The target is an HPt domain-containing protein from Chloroflexota.

Target sequence: MTQSYADKDSTTLPIWDRAAALRRLDGDEALLSELMDMLLNQIEEGIAHFAEAIERGDARGVEQTAHSLKGASASLGAERFRQCAFHLEQIGRSGDLSDAANALAKLREEAHLLRQAFRS

Starting nanobody, numbered sequentially along the chain: QVQLVESGGGLVQAGGSLRLSCAASGFSGRILTMAWYRQAPGKEREWVAAILASKGLARYADSVKGRFTISRDNAKNTVYLQMNSLKPEDTAVYYCNVLERDDGGTLERYWGQGTQVTVSA

Predicted structure:
Amino acid sequence: MTQSYADKDSTTLPIWDRAAALRRLDGDEALLSELMDMLLNQIEEGIAHFAEAIERGDARGVEQTAHSLKGASASLGAERFRQCAFHLEQIGRSGDLSDAANALAKLREEAHLLRQAFRS
Amino acid sequence: QVQLVESGGGLVQAGGSLRLSCAASGFSGRILTMAWYRQAPGKEREWVAAILASKGLARYADSVKGRFTISRDNAKNTVYLQMNSLKPEDTAVYYCNVLERDDGGTLERYWGQGTQVTVSA
């Protein structure tokens, strides 16, 4: 069961598993589209919140923002992104933000890829 | 806590009509979709109709288009299913379903207990 989040962030997972997300939504394409729009907006807001929290040394803010993004992405076929959010959650939970900026950079990259996959 | 209460089921002759209601309460997050599913004996539960809370957009399974209408009372968080031109194959337990986005951004799906609709030939 235990897997390194770094290994799961490799090319072994799709950027966006639309088919899995659609199956969980019982084929409701309009709902999927709306939920993905909401997710991508939430991610953009979350990235700004992460940057502010990291600058302030606010580990609870990092954890809470990451927890929210992890939850929001979990059922929408965005497992690569979810793993990045989980990693930031763990960093925030630890109270040690030394790796937070690098983790945020990875999350930002995955968010860009996800947005491109949704728009294609 | 979340509660979904369906009503309006019953026995009706083919060609008849029924109106189902589902009153939703106890949500702490944002309701995204309210929907109806149905399950006939020995079959898997299937989606029937849904309405997006944000836009009021109604969507229907092909098998019910033109016969069923989903609508919502925004003030009461109540969703309705008007079922016209009923056929024996519409016989099923009908379930209300709500998709909520909670405070943490997680999607939660809730089900009612179901209401029986029986359509006789």

All structures and binding effects described here were computed, and none were measured.

Benchmarked against the starting design, which was the initial parent sequence, the Thr33Ile/Leu57Arg/Leu99Pro variant ranked lower for predicted binding. Leu99 in CDR3 had packed against target Leu31, while Thr33 in CDR1 and Leu57 in CDR2 had only grazed target Leu31 and Ala30, respectively. The variant could not be placed reliably. Proline may have distorted the backbone, but its effect was not isolated.

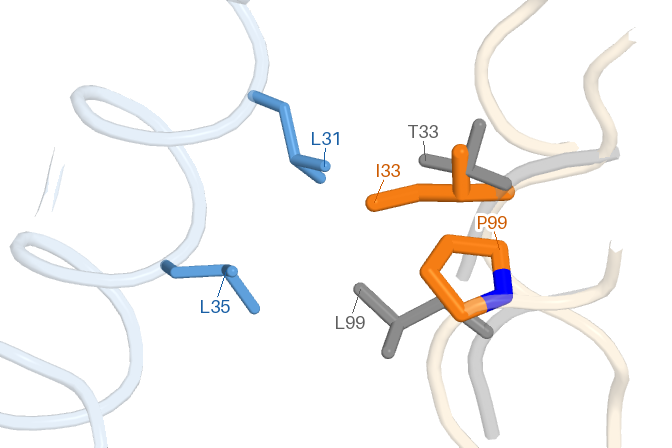
Leu99Pro and Thr33Ile, overlaid on the parent pose near target Leu31 and Leu35, with old side chains gray, new ones orange and target residues blue. Only one of the repeated predictions is pictured each time, with dashes for its possible hydrogen bonds; the text goes by what most predictions agree on, which may be fewer bonds.

Evaluating Arg30Ser/Thr33Ile suggested poorer binding to the target. These CDR1 positions had lightly touched target Met38 and Leu31. With no dependable model of the new complex, such faint contacts did not explain the loss.

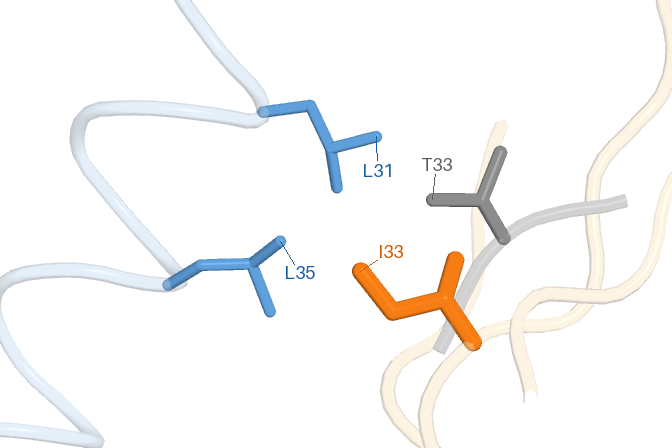
Thr33Ile beside target Leu31 and Leu35.

The predicted outcome for Leu99Tyr, compared with the parent sequence, was a wash. The larger ring kept the contact with target Leu31 and also reached Leu25, while binder Arg59 stopped packing against target Asp28. An aromatic side chain apparently fitted here, but the mutation was not kept.

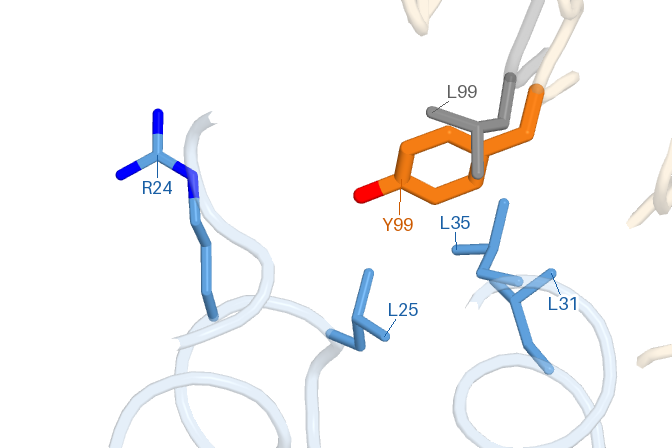
Leu99Tyr with target Arg24, Leu25, Leu31 and Leu35.

The Arg101Val mutation was predicted to compromise affinity. This CDR3 arginine had hydrogen-bonded to target Gln42, and the variant had no convincing binding mode. Valine can neither form that bond nor reach as far, so it may have been too short.

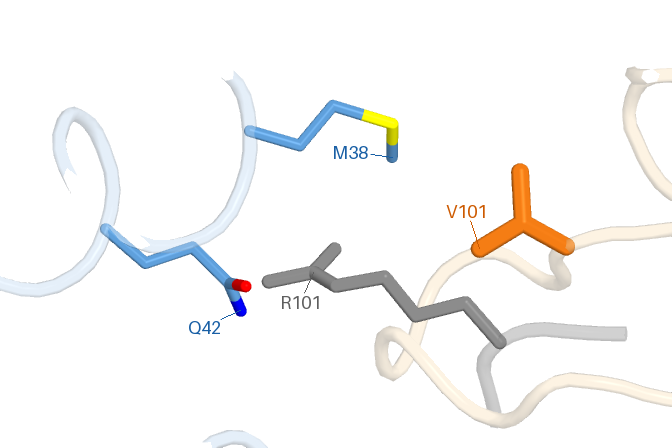
Arg101Val near target Met38 and Gln42.

The computed verdict on Gly104Asp/Gly105Asn was affinity-enhancing. In CDR3, Gly104 had made a backbone hydrogen bond to target Ser68, and Gly105 had only skimmed the surface. Asp104 now hydrogen-bonded to target His67, while Asn105 bonded to the side chain and backbone of target Ser68 and packed against Gly71 and Ala72. These additions plausibly outweighed weaker packing between binder Leu32 and target Met38, and replacing glycines may also have steadied the loop. This variant became the parent sequence.

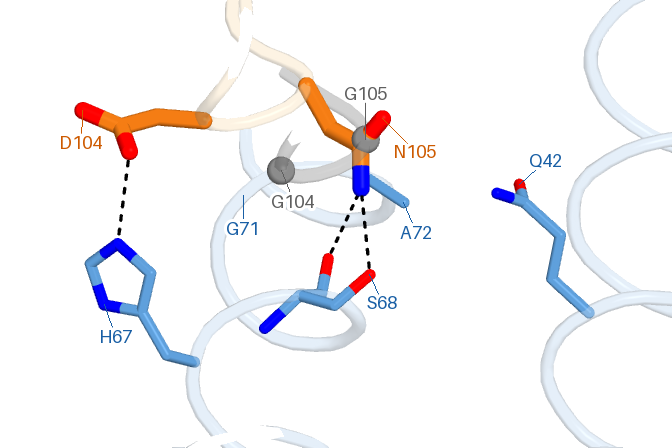
Gly104Asp and Gly105Asn with target Gln42, His67, Ser68, Gly71 and Ala72.

Relative to the new parent, Ser54Arg gave a roughly equivalent binder in the predictions. This CDR2 serine had no steady contact in the parent, and arginine only brushed target Glu34. Opposite charges lay close together without forming a salt bridge, and serine was retained.

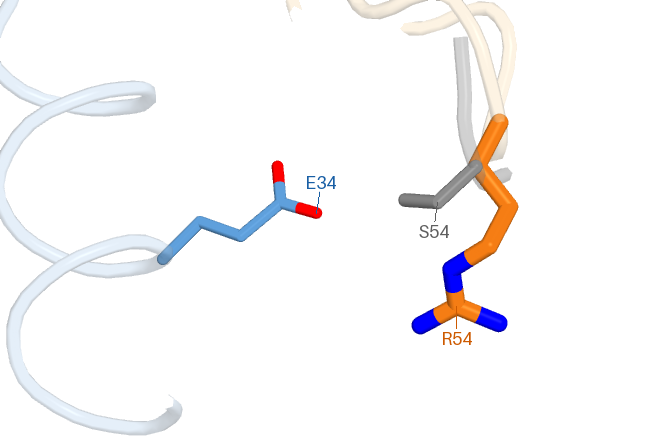
Ser54Arg beside target Glu34.

Set against the parent sequence, Leu107Phe/Arg109Lys ranked lower for modelled binding. In CDR3, Leu107 had rested lightly against target Leu25, Leu35 and Ser75, and Arg109 had formed a salt bridge with target Asp26. The variant's placement was uncertain. Phenylalanine may have been too bulky, or lysine may have preserved the charge without arginine's geometry.

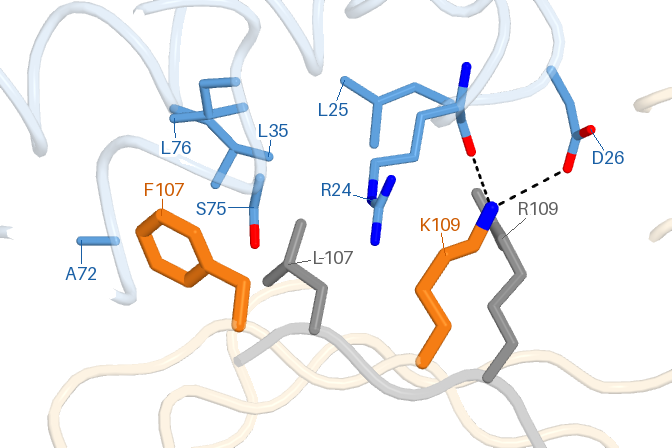
Leu107Phe and Arg109Lys with target Arg24, Leu25, Asp26, Leu35, Ala72, Ser75 and Leu76.

Modelling Thr106Asp/Leu107Gln suggested much poorer binding. Thr106 had made no steady contact, while Leu107 lay by target Leu25 and Leu35. No reliable complex emerged, but charged and polar groups were probably ill suited to this largely nonpolar surface.

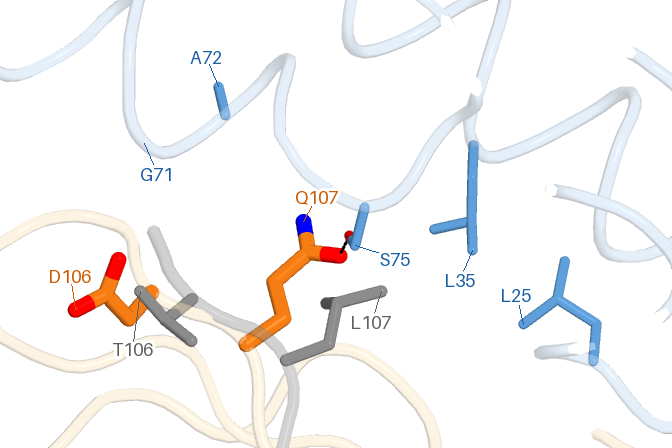
Thr106Asp and Leu107Gln near target Leu25, Leu35, Gly71, Ala72 and Ser75.

For Arg59Gly/Asn105Phe/Leu107Asn, the predicted outcome was a large loss. The mutations removed the CDR2 arginine that paired with target Asp28, the asparagine that bonded to target Ser68, and the leucine beside target Leu35. Any of these could explain why the variant found no credible position.

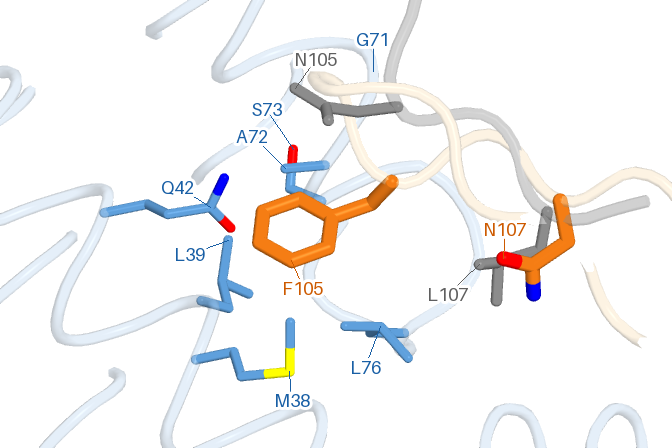
Asn105Phe and Leu107Asn, overlaid on the parent pose near target Met38, Leu39, Gln42, Gly71, Ala72, Ser73 and Leu76.

The Ala50Asn/Arg59Lys/Asn105Phe combination was predicted to compromise affinity severely. Ala50 in CDR2 had just reached target Asp28, the partner of binder Arg59. Lysine kept the positive charge, but phenylalanine could not reproduce the side-chain hydrogen bonds of Asn105. The pose was unresolved, and Asn105Phe, shared with the previous variant, was a suspect rather than a proven cause.

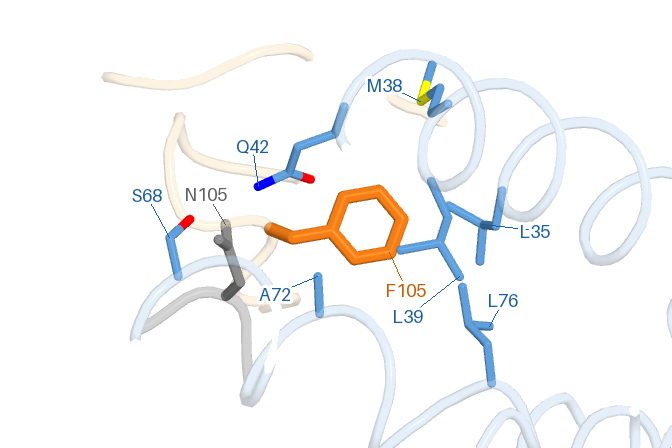
Asn105Phe with target Leu35, Met38, Leu39, Gln42, Ser68, Ala72 and Leu76.

Leu52Tyr was classed by the predictions as strongly affinity-reducing. This CDR2 leucine had packed against target Leu31 and Glu34, and the variant could not be positioned with confidence. As a lone mutation, it showed that the position mattered, perhaps because a long, rigid ring fitted less well than leucine.

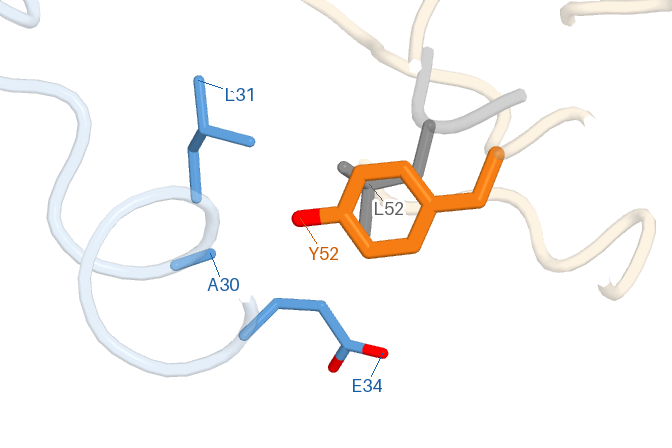
Leu52Tyr beside target Ala30, Leu31 and Glu34.

Relative to the parent sequence, Arg59Thr/Arg101Lys/Asn105Asp gave a far poorer predicted binder. The original residues had made polar contacts with target Asp28, Gln42 and Ser68, respectively, and no trustworthy complex remained. Threonine cannot form a salt bridge, and aspartate lacks asparagine's side-chain hydrogen-bond donor, so either may have contributed.

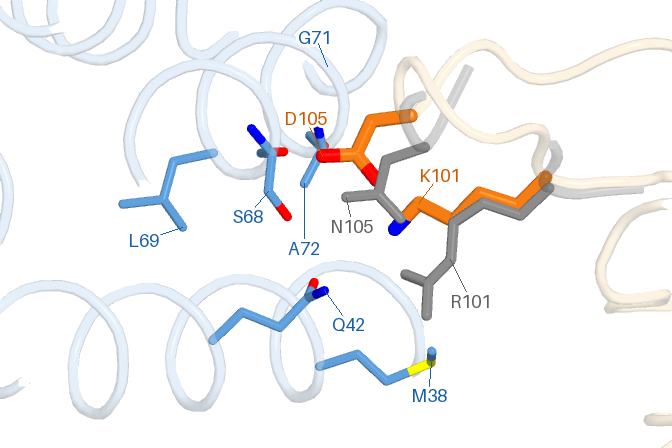
Asn105Asp and Arg101Lys, overlaid on the parent pose near target Met38, Gln42, Ser68, Leu69, Gly71 and Ala72.

Benchmarked against the same parent, Leu52Phe/Leu99Ile ranked lower for predicted binding. Both leucines had packed against target Leu31, and the variant's binding mode was unclear. The replacements were also hydrophobic, which suggested that shape mattered here as well.

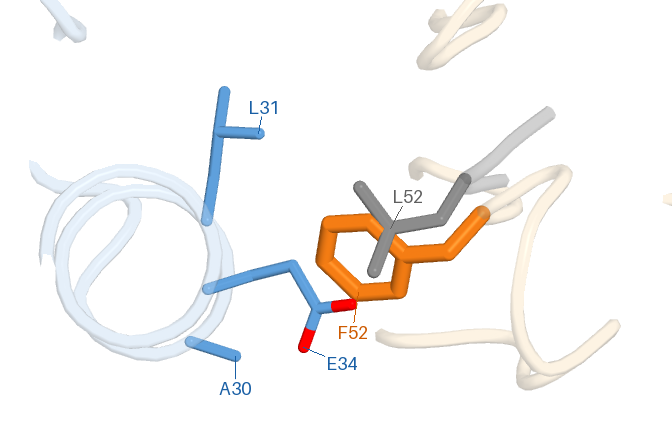
Leu52Phe beside target Ala30, Leu31 and Glu34.

Evaluating Leu32Val/Thr33Gln/Glu100Ser suggested better binding. In CDR1, Gln33 packed against target Leu31, which threonine had only grazed, while Val32 kept a light contact with target Leu35. Position 100 in CDR3 had no steady contact before or after. Binder Arg101, Thr106 and Leu107 gained packing against target Ala72, Gly71 and Leu35, respectively, although Arg101 lost its bond to target Gln42 and framework Tyr37 stopped packing on target Asp26. The gain may have reflected a resettling of the loops, and all three mutations were carried forward.

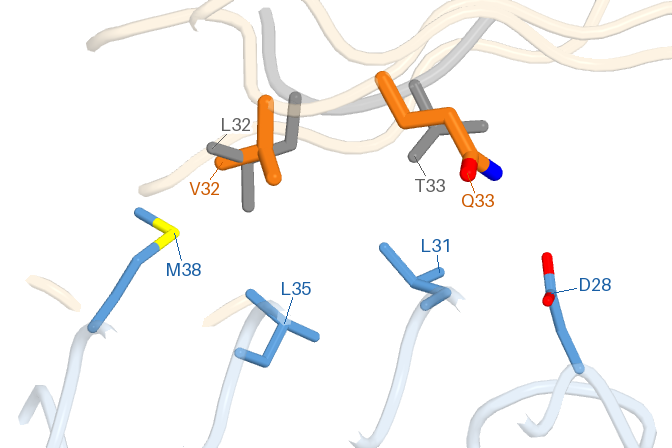
Thr33Gln and Leu32Val with target Asp28, Leu31, Leu35 and Met38.

The computed outcome for Thr106Val, compared with this new parent, was a gain. Both residues packed against target Gly71. Valine has a methyl in place of threonine's hydroxyl, which probably suited the flat helix surface over a glycine. The gain came despite binder Tyr37, Lys55 and Arg101 losing their hold on target Asp26, Glu34 and Ala72, respectively. Val106 joined the parent sequence.

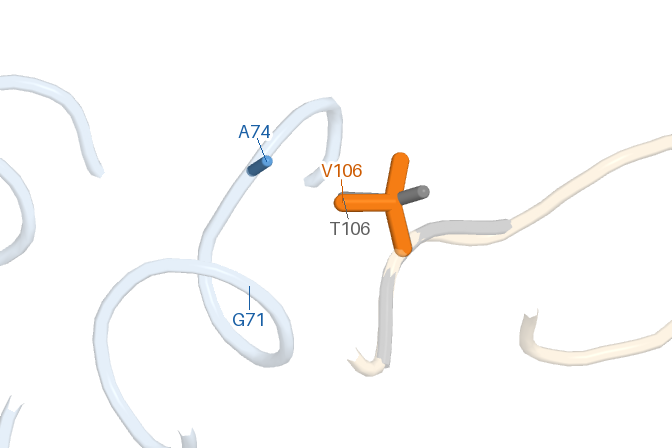
Thr106Val near target Gly71 and Ala74.

The Leu99Tyr/Arg101Phe pair was predicted to boost affinity greatly. Tyr99 again extended its packing from target Leu31 to Leu25, and Phe101 packed against target Met38, where arginine had made only glancing contacts nearby. Binder Arg30 also gained packing on target Met38, and Val32 on Leu35 and Met38, while binder Asn105 and Leu107 gave up some packing. Better coverage of the hydrophobic patch was the likely reason. Leu99Tyr alone had been neutral in an earlier parent, which pointed to Phe101 or the combination, and both mutations were kept.

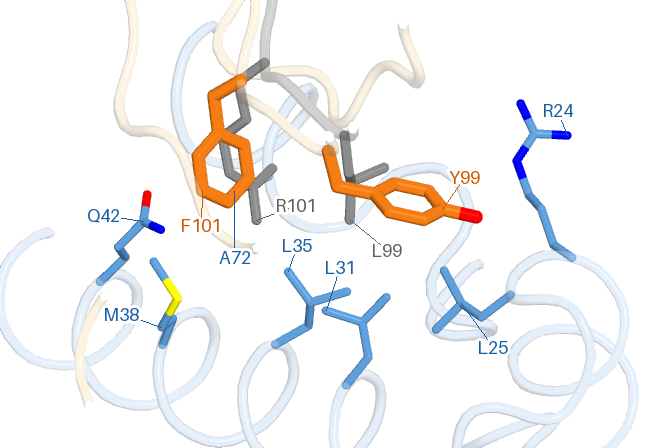
Leu99Tyr and Arg101Phe with target Arg24, Leu25, Leu31, Leu35, Met38, Gln42 and Ala72.

The computed verdict on Leu52Tyr/Asp104Asn was strongly affinity-reducing. Tyr52 kept leucine's packing, added target Ala30 and hydrogen-bonded to target Asp28, but the salt bridge from binder Arg59 to Asp28 disappeared. Asn104 still bonded to target His67, though without aspartate's charge or packing. Tyrosine may have displaced a more valuable interaction, consistent with its earlier result alone.

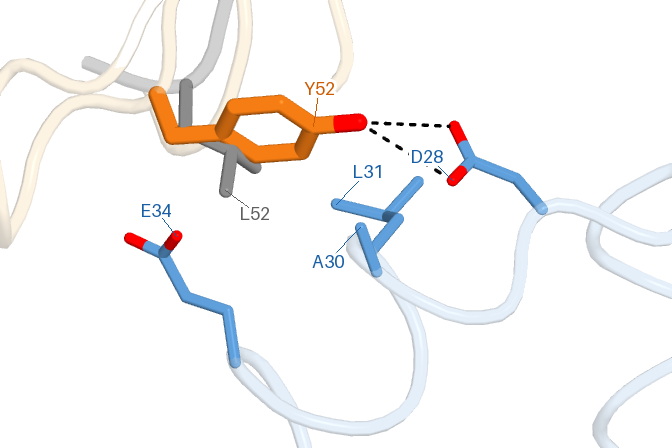
Leu52Tyr with target Asp28, Ala30, Leu31 and Glu34.

Relative to the parent sequence, Phe101Ile/Val106Thr made a poorer predicted binder. Ile101 still packed against target Met38, but Thr106 only brushed target Gly71. Binder Asn105 gained packing on target Ala72, while binder Arg30, Asp104 and Asn105 lost their packing or hydrogen bonds with target Met38, His67 and Gln42, respectively. Undoing the favorable valine probably contributed, and the cost of isoleucine was not isolated.

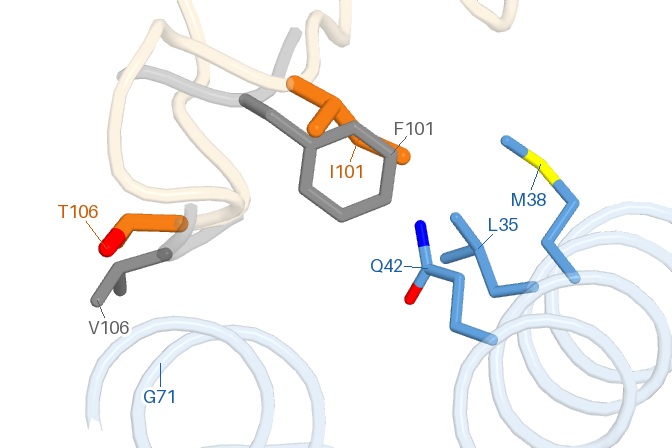
Phe101Ile and Val106Thr with target Leu35, Met38, Gln42 and Gly71.

The best design overall was therefore Leu32Val/Thr33Gln/Leu99Tyr/Glu100Ser/Arg101Phe/Gly104Asp/Gly105Asn/Thr106Val. It ranked far above the starting nanobody for predicted binding, with a confidently modelled interface.

Final sequence: QVQLVESGGGLVQAGGSLRLSCAASGFSGRIVQMAWYRQAPGKEREWVAAILASKGLARYADSVKGRFTISRDNAKNTVYLQMNSLKPEDTAVYYCNVYSFDDDNVLERYWGQGTQVTVSA

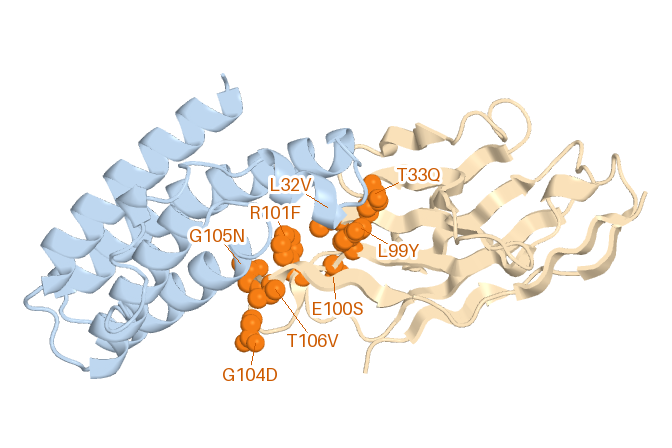
The final complex, with the target pale blue, the binder pale orange and side chains that differ from the start as orange spheres.

Taken together, the predictions favored close coverage of the hydrophobic patch formed by target Leu25, Leu31, Leu35 and Met38. The binder supplied this with aromatic rings at 99 and 101, leucines at 52 and 107, and Val32, supported by Arg30 and by Gln33, which also hydrogen-bonded to target Asp28. Along the helix carrying target His67, Ser68 and Gly71, the predictions favored compact hydrogen-bonding residues, Asp104 and Asn105, followed by nonpolar Val106. At the acidic rim, binder Arg59, Arg109 and Lys55 formed salt bridges with target Asp28, Asp26 and Glu34, respectively.

The clearest changes to avoid, each predicted to be harmful alone, were tyrosine at binder position 52 and valine at 101. Variants with isoleucine at 33, or with Arg59, Asn105, Leu107 or Arg109 replaced, also ranked lower, though always with other mutations present. Across these predictions, the target favored side chains matched in shape and polarity to their partners over added bulk or charge alone.